Target: mRNA interferase RelE/StbE from Candidatus Kentron sp. DK

Target sequence: MIESYLLTKPAAKFLNDIPSSKLRRQILDKIARLSRDPIPQGAKKVRCIKNREGYRVRQGPYRIIYEPDTETNRVIVHAIGHRKDIYR

Starting binder: MSITLDINVFVISDGNRFFLELFIREERAGDSLIRYHFIRVPVKSPDLSKEEVKKIVRKIIKKFFKNKEKGKLEIKREKEKNDEDKEFIFRVRV

The two are predicted to dock like this:
């Protein structure tokens, strides 16, 4: 079975620039799972992007901002970022 | 129109079961969004050579990306660390 999803160019660049292959795979795997379960346990709502529901999930020190695209049954990842306060 | 496939392949062990996980980045010039695809391929052993992995990747490209099957498949990078997953990176230009 093949799963498909979409990333913005900035999100894709951030992902490619992660030097650890282990962390990169964990983020890739997390996003692929969102294609089958777009609102998993622990997902939090974020501000609507152009009047649409957006969500945030965590993967280790990173956060993934995305929205489900009901027209394509895919997920659009808008941003991936490092948590600011990992020492807390 | 130019289309590039960048393929990250991870060798995954789950007990006595082994898989290749393929994350395929499909980028078209001019598009604002980048398409990604994920597929898991069962394998008999985690000790695959890069040539064995390359053959599997070609089979997947032929099955799911027919118009791109004749592109040149190049190994871009092979990276392995003691405590990291084994990863192969391929590129197909179409």
């Amino acid at each position: 079975m093949i799963e498909s999803y979409l990333l913005t160019k900035p999100a894709a660049k951030f992902l490619n620039d992660i030097p650890s292959s282990k962390l990169r795979r964990q983020i890739l795997d997390k996003i692929a799972r969102l294609s089958r379960d777009p609102i998993p346990q622990g997902a939090k709502k974020v501000r609507c992007i152009k009047n649409r529901e957006g969500y945030r999930v965590r993967q280790g020190p990173y956060r993934i901002i995305y929205e489900p695209d009901t027209e394509t049954n895919r997920v659009i990842v808008h941003a991936i970022g490092h948590r600011k306060d990992i020492y807390r | 129109m130019s289309i590039t496939l960048d393929i990250n392949v991870f060798v995954i062990s789950d007990g006595n079961r082994f898989f290749l996980e393929l994350f395929i980045r499909e980028e078209r010039a001019g598009d604002s969004l980048i398409r990604y695809h994920f597929i898991r391929v069962p394998v008999k052993s985690p000790d695959l050579s890069k040539e064995e992995v390359k053959k599997i990747v070609r089979k997947i490209i032929k099955k799911f990306f027919k118009n791109k099957e004749k592109g040149k498949l190049e190994i871009k990078r092979e990276k392995e660390k003691n405590d990291e997953d084994k990863e192969f990176i391929f590129r197909v230009r179409v």

Every structure and outcome here is computed rather than measured, with each effect drawn from a comparison of predicted interfaces.

## Step 1: positions 35 and 37

What do p.Arg35Tyr and p.His37Phe do to the starting binder, our first reference? Arg35 rests on target Leu6, near the like-charged Arg74; His37 touches target Ile2 and hydrogen-bonds to Ser4.

Result: The variant is predicted to bind much more weakly, with no reliable placement on the target. Two aromatic substitutions may disturb this binder strand, which pairs with the target's backbone.

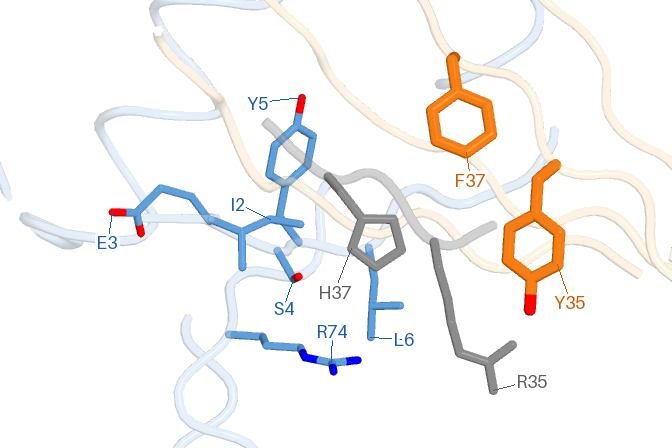
p.His37Phe and p.Arg35Tyr, overlaid on the earlier pose near target Ile2, Ser4, Leu6 and Arg74, with old side chains gray, new ones orange and target residues blue. Dashes in these pictures mark polar contacts in a single prediction; the text follows the consensus of the predictions, so the two can differ.

## Step 2: positions 23 and 84

How do p.Phe23Tyr and p.Glu84Leu fare? Phe23 lies against target Arg25, Leu28 and Asp29; Glu84 hydrogen-bonds to target Ser20 and touches Lys22.

Result: Predicted binding is about the same, so the reference stays. Tyr23 keeps a ring against target Leu28 and Asp29. Leu84 makes no lasting contact, suggesting Glu84 contributes little.

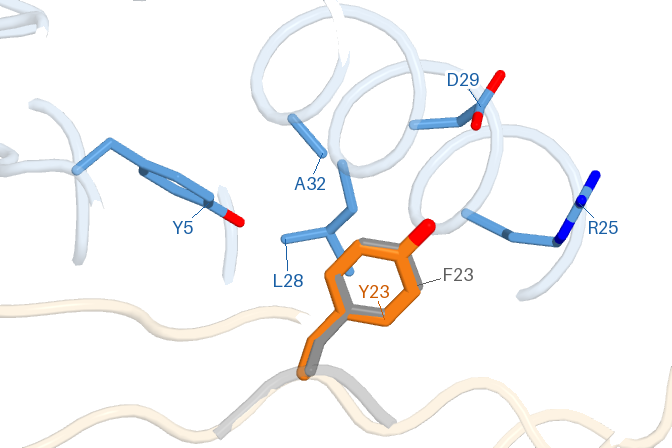
p.Phe23Tyr beside target Arg25, Leu28 and Asp29.

## Step 3: positions 23 and 35

What about p.Phe23Ile with p.Arg35Phe? Phe23 covers target Arg25, Leu28 and Asp29, while Arg35 meets target Leu6.

Result: This binder is predicted to bind far more weakly and cannot be placed confidently. Losing the ring at 23, adding one at 35, or both could be responsible.

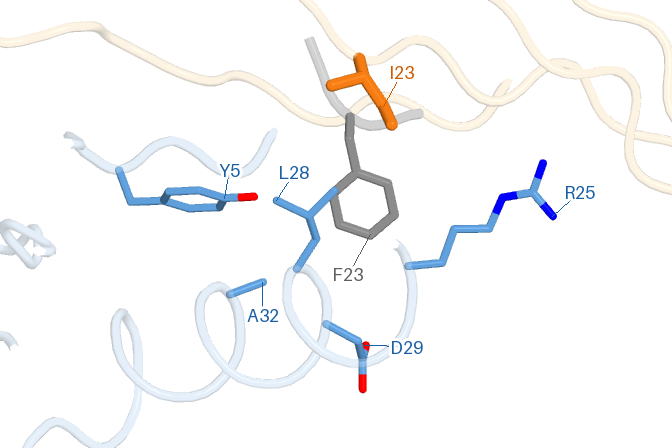
p.Phe23Ile near target Arg25, Leu28 and Asp29.

## Step 4: positions 21 and 37

What follows from p.Glu21Trp and p.His37Thr? Glu21 forms a salt bridge with target Arg25 but sits near the acidic Asp29; His37 contacts target Ile2 and Ser4.

Result: Predicted binding hardly moves, and the reference stands. Trp21 lies against target Arg25 and Asp29, perhaps trading the salt bridge for packing without charge repulsion. Thr37 only grazes the target.

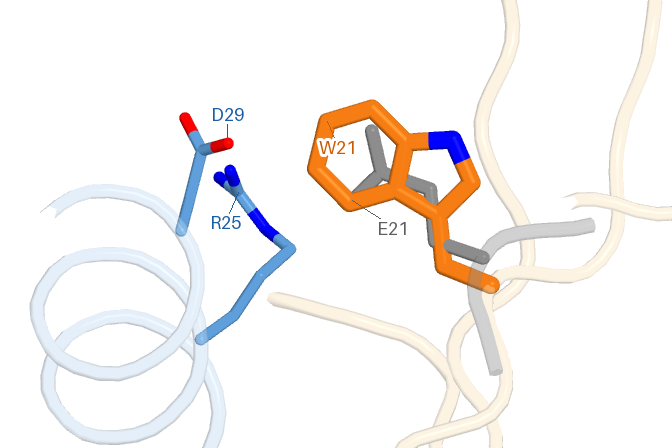
p.Glu21Trp beside target Arg25 and Asp29.

## Step 5: positions 8, 25, 38 and 85

How do p.Asn8Gln, p.Arg25Glu, p.Phe38Lys and p.Asp85Phe act together? Asn8 skims target Arg24, and binder Arg25 skims target Ala12 and Asn16. Phe38 touches target Glu3 and Ala32, with a backbone hydrogen bond to Glu3. Asp85 forms a salt bridge with target Arg25.

Result: The variant is predicted to bind more tightly and becomes the reference. Gln8 hydrogen-bonds to target Asn16 and Arg24, and Glu25 to Asn16. Lys38 keeps the backbone bond and adds salt bridges to target Glu3 and Asp29, while Phe85 rests on target Ser21, Lys22 and Arg25. Better reach and charge matching probably help, though no single change can be credited.

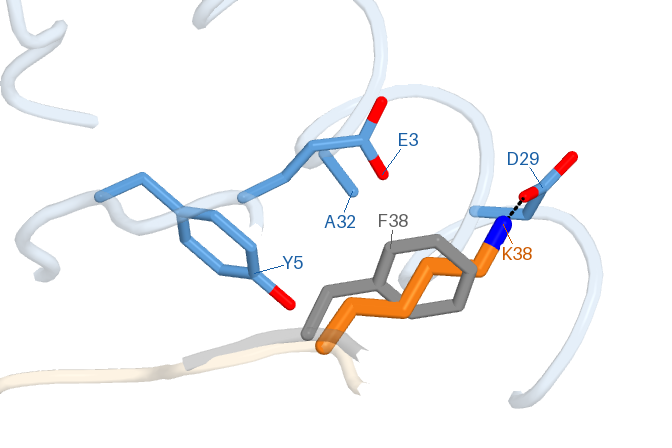
p.Phe38Lys among target Glu3, Asp29 and Ala32.

## Step 6: positions 12 and 76

Do p.Ile12Leu and p.Lys76Ile matter? Ile12 touches target Arg25; Lys76 has no persistent partner on the target.

Result: Predicted binding is essentially unchanged, and neither is kept. Leu12 makes the same contact and binder Ile76 stays off the interface, which likely explains the tolerance.

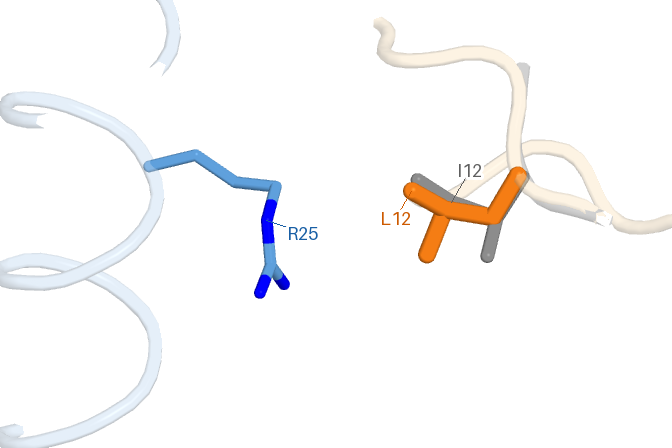
p.Ile12Leu next to target Arg25.

## Step 7: positions 25 and 39

What happens with p.Glu25Leu and p.Ile39Thr? Glu25 hydrogen-bonds to target Asn16, and Ile39 leans on target Ile2.

Result: The pair is predicted to bind more weakly and is dropped. Leu25 only brushes target Leu7 and Asn16, and its side chain cannot hydrogen-bond. Thr39 still meets target Ile2 but offers less nonpolar surface. Either loss could matter.

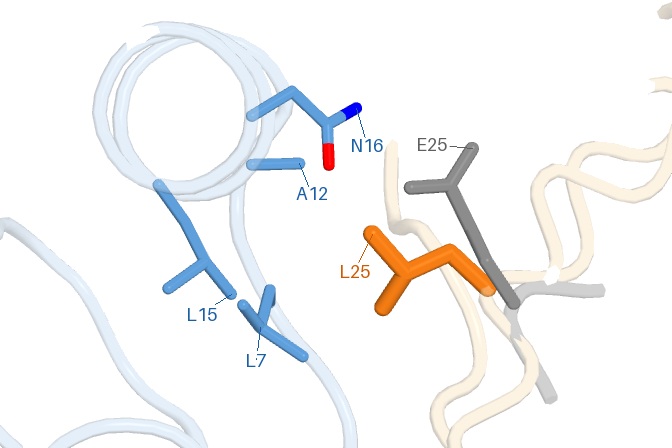
p.Glu25Leu near target Leu7 and Asn16.

## Step 8: positions 21, 32, 34 and 38

What do p.Glu21Gly, p.Ser32Thr, p.Ile34Leu and p.Lys38Arg bring? Glu21 pairs with target Arg25, and Ser32 grazes target Lys9. Ile34 touches that lysine and bonds to target Leu7's backbone; Lys38 bridges target Glu3 and Asp29.

Result: The design is predicted to bind much more weakly and is discarded. Leu34 and Arg38 preserve the old interactions and Thr32 remains marginal, but Gly21 loses contact. The binder shifts, breaking Gln8's hydrogen bonds. Glycine is a plausible cause, since it removes a side chain and tends to destabilize strands.

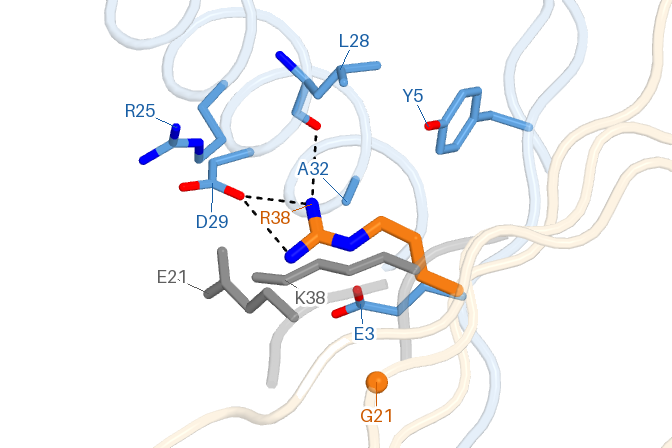
p.Lys38Arg and p.Glu21Gly with target Glu3, Arg25 and Asp29.

## Step 9: positions 8, 23, 33 and 37

How does the binder take p.Gln8Leu, p.Phe23Leu, p.Leu33Phe and p.His37Val? On the target, Gln8 bonds to Asn16 and Arg24; Phe23 covers Arg25, Leu28 and Asp29; Leu33 meets Leu6, Thr8 and Ile76; and His37 contacts Ile2 and Ser4.

Result: It is predicted to bind far more weakly, in a different orientation, and the reference holds. Leu8 now pairs with target Leu7's backbone, while the other three lose steady contact. Too many supports for the original arrangement may have gone at once.

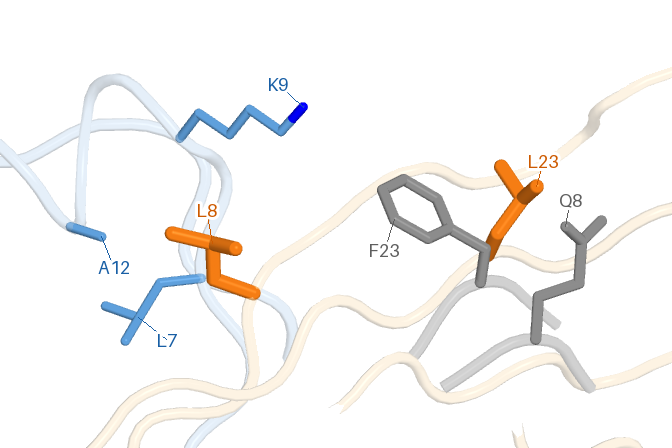
p.Gln8Leu and p.Phe23Leu, with the old binder overlaid on the new pose, and target Leu7, Lys9 and Ala12.

## Step 10: positions 33 and 85

What comes of p.Leu33His and p.Phe85Gln? Leu33 sits on target Leu6, Thr8 and Ile76, and Phe85 on target Ser21, Lys22 and Arg25.

Result: Predicted to bind more tightly, this variant becomes the reference. His33 lies along target Leu6, Leu7 and Thr8, and Gln85 keeps its predecessor's partners. Binder Lys81 gains a hydrogen bond to target Pro19's backbone. Glutamine may suit this polar patch better than phenylalanine, but the two effects are not separated.

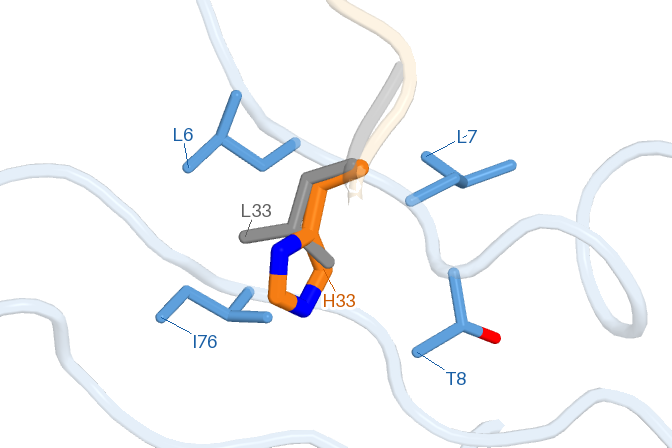
p.Leu33His beside target Leu6, Leu7, Thr8 and Ile76.

## Step 11: positions 10, 21, 84 and 87

What is the effect of p.Phe10Met, p.Glu21Asp, p.Glu84Trp and p.Glu87Ile? On the target, Phe10 covers Ser21, Arg25 and Leu28; Glu21 pairs with Arg25; Glu84 touches Lys22; and Glu87 bonds to Ser21 and Arg24.

Result: The variant is predicted to bind much more weakly and is set aside. Met10 retains only target Arg25, Asp21 and Trp84 lose contact, and Ile87 just brushes target Ser21. Losing salt bridges to both target arginines, along with ring packing, probably contributes.

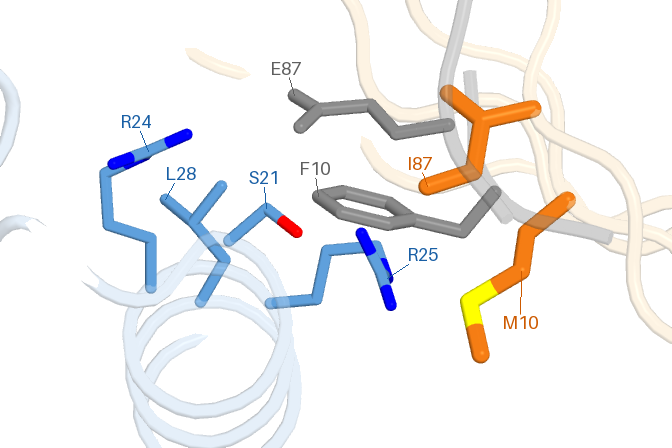
p.Phe10Met and p.Glu87Ile near target Ser21, Arg24, Arg25 and Leu28.

## Step 12: positions 8, 33, 84 and 85

Where do p.Gln8Ala, p.His33Leu, p.Glu84Gly and p.Gln85Phe lead? On the target, Gln8 bonds to Asn16 and Arg24; His33 lines Leu6 through Thr8; Glu84 touches Lys22; and Gln85 meets Ser21, Lys22 and Arg25.

Result: Predicted binding stays about level, so the reference remains. Leu33 and Phe85 resume their earlier contacts, while Ala8 and Gly84 make none that last. Gln8's bonds therefore seem dispensable here. The contacts do not explain why undoing step 10 costs so little.

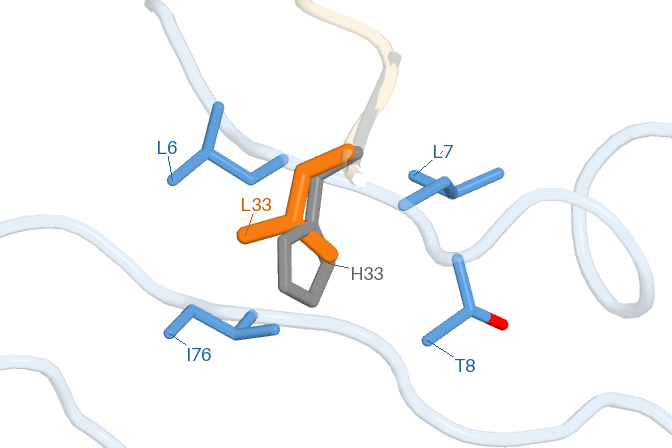
p.His33Leu beside target Leu6, Thr8 and Ile76.

## Step 13: positions 32 and 85

What if p.Ser32Asp accompanies p.Gln85Phe? Ser32 grazes target Lys9, and Gln85 touches target Ser21, Lys22 and Arg25.

Result: This combination is predicted to bind more weakly and is not kept. Asp32 forms no salt bridge with target Lys9, and Phe85 misses target Ser21. Phe85 was tolerated in step 12, which casts some suspicion on Asp32.

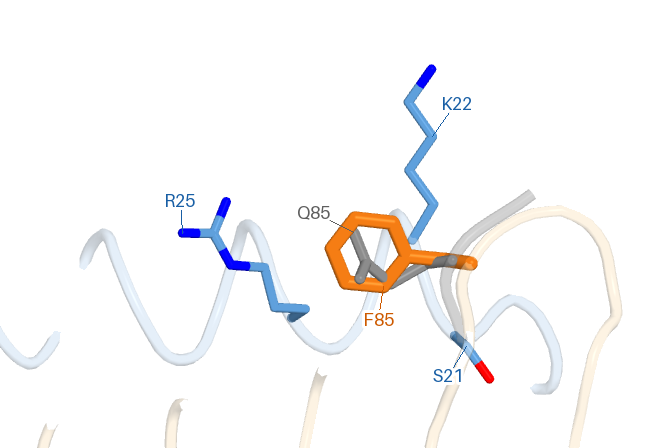
p.Gln85Phe near target Ser21, Lys22 and Arg25.

## Step 14: positions 10 and 37

How do p.Phe10Tyr and p.His37Tyr perform? Phe10 rests on target Ser21, Arg25 and Leu28; His37 hydrogen-bonds to target Ser4.

Result: The binder is predicted to bind far more weakly, leaving the reference in place. Tyr10 keeps only target Arg25, and Tyr37 touches target Ile2 and Ser4 without the hydrogen bond. The added hydroxyl at 10 or the bulkier ring at 37 may fit poorly.

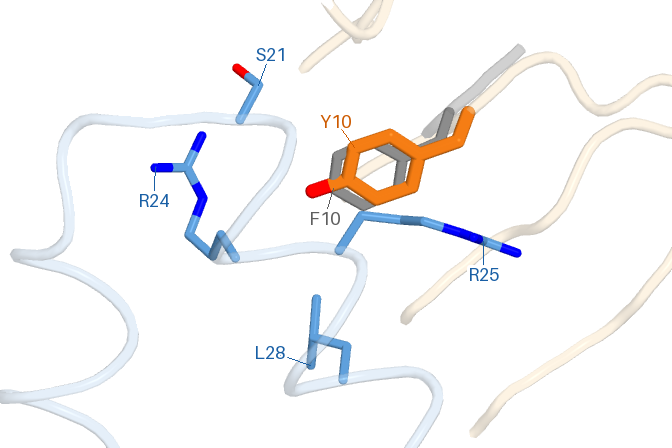
p.Phe10Tyr near target Ser21, Arg25 and Leu28.

## Step 15: positions 8, 32, 33 and 85

What do p.Gln8Asn, p.Ser32Asp, p.His33Leu and p.Gln85Phe yield? On the target, Gln8 bonds to Asn16 and Arg24; Ser32 skims Lys9; His33 lines Leu6 through Thr8; and Gln85 meets Ser21, Lys22 and Arg25.

Result: The set is predicted to bind more weakly and is dropped. Asn8 and Asp32 scarcely reach the target, Leu33 trades target Leu7 for Ile76, and Phe85 again misses target Ser21. Comparison with step 12 points tentatively to Asp32.

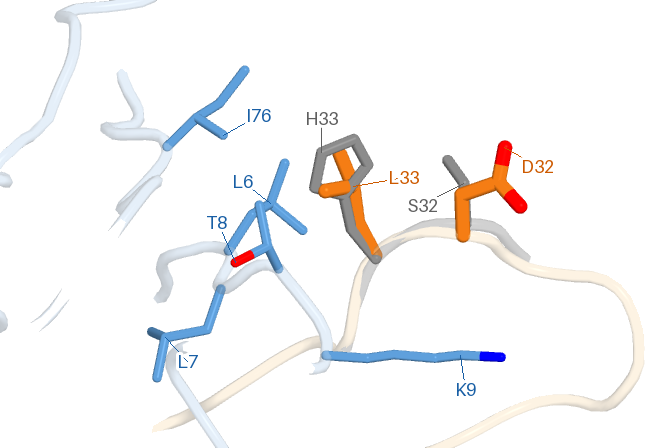
p.His33Leu and p.Ser32Asp along target Leu6, Thr8, Lys9 and Ile76.

## Step 16: positions 23 and 31

What happens under p.Phe23Ile and p.Asp31Ala? Phe23 lies on target Leu28 and Asp29; Asp31 hydrogen-bonds through its backbone to target Lys9.

Result: The variant is predicted to bind much more weakly and is discarded. Ala31 keeps the backbone bond, but Ile23 reaches only target Leu28, and binder Phe10 slips off target Ser21 and Leu28. Together with steps 2, 3 and 9, this suggests position 23 needs a ring.

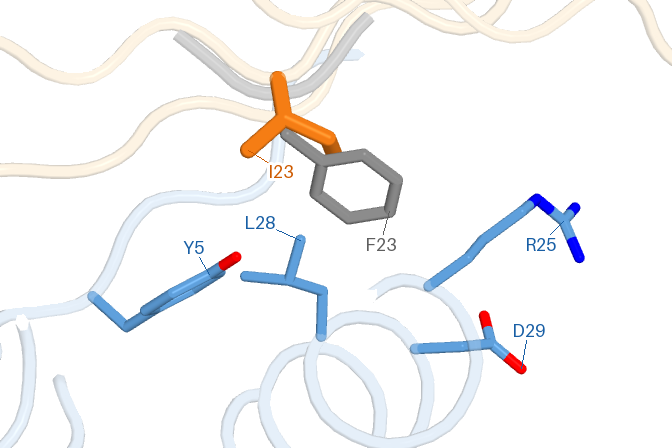
p.Phe23Ile beside target Leu28 and Asp29.

## Step 17: positions 27, 33, 36 and 85

How do p.Glu27Ser, p.His33Gln, p.Tyr36Trp and p.Gln85Met turn out? On the target, Glu27 pairs with Lys9; His33 lines Leu6 through Thr8; Tyr36 bonds to Tyr5's backbone amid Leu7, Leu15 and Leu28; and Gln85 meets Ser21, Lys22 and Arg25.

Result: This design is predicted to bind far more weakly, and the reference stays. Trp36 and Met85 keep the same partners, but Ser27 loses its salt bridge and Gln33 makes only glancing contact. Binder Lys38 also releases target Glu3's charge. Lost charge pairing probably contributes, and tryptophan may crowd the site.

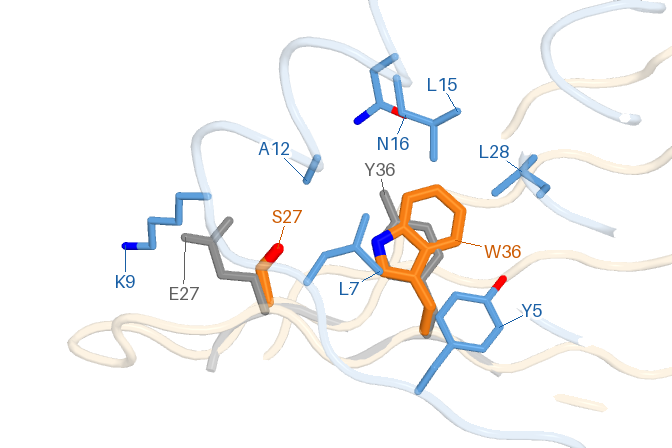
p.Tyr36Trp and p.Glu27Ser with target Tyr5, Leu7, Lys9, Leu15 and Leu28.

## Step 18: positions 10, 32, 38 and 89

What do p.Phe10Tyr, p.Ser32Asp, p.Lys38Met and p.Ile89Gly produce? On the target, Phe10 covers Ser21, Arg25 and Leu28; Ser32 skims Lys9; Lys38 bridges Glu3 and Asp29; and Ile89 grazes Arg24.

Result: The variant is predicted to bind much more weakly and is not kept. Met38 retains its packing and backbone bond but loses both salt bridges. Tyr10 again misses target Leu28, Asp32 stays marginal, and Gly89 loses contact and may loosen its strand. Any of these could contribute.

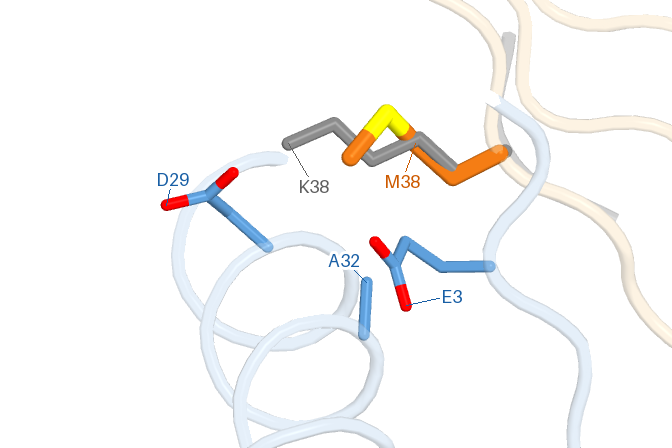
p.Lys38Met among target Glu3, Asp29 and Ala32.

## What the predictions favor

The best design comes from step 10 and is predicted to bind much more tightly than the start, with a confidently modelled interface. It carries p.Asn8Gln, p.Arg25Glu, p.Leu33His, p.Phe38Lys and p.Asp85Gln.

Final binder: MSITLDIQVFVISDGNRFFLELFIEEERAGDSHIRYHKIRVPVKSPDLSKEEVKKIVRKIIKKFFKNKEKGKLEIKREKEKNDEQKEFIFRVRV

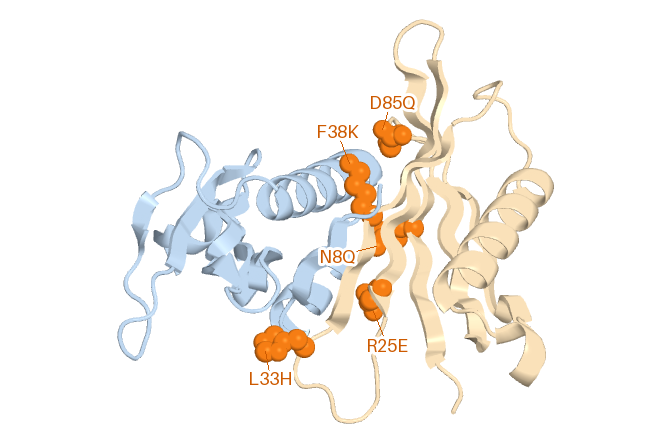
The final complex, with the target pale blue, the binder pale orange and side chains that differ from the start as orange spheres.

The predictions favor a binder strand whose Ile34, Tyr36 and Lys38 pair with the backbone of target Leu7, Tyr5 and Glu3. Tyr36 fills a nonpolar patch, while Phe10 and a ring at 23 cover target Leu28 and its neighbors.

Around this core, they favor complementary charges: binder Lys38 for target Glu3 and Asp29, and binder Glu21, Glu27 and Glu87 for target Arg25, Lys9 and Arg24 respectively. Polar residues at binder positions 25, 33 and 85 complete the best design, while 8, 12 and 84 appear more forgiving.

Changes to avoid, though all were tested in combination, include aliphatic residues at 23, methionine or tyrosine at 10, aromatics at 35, phenylalanine or tyrosine at 37, aspartate at 32, glycine in strands, and removing salt bridges without replacement packing.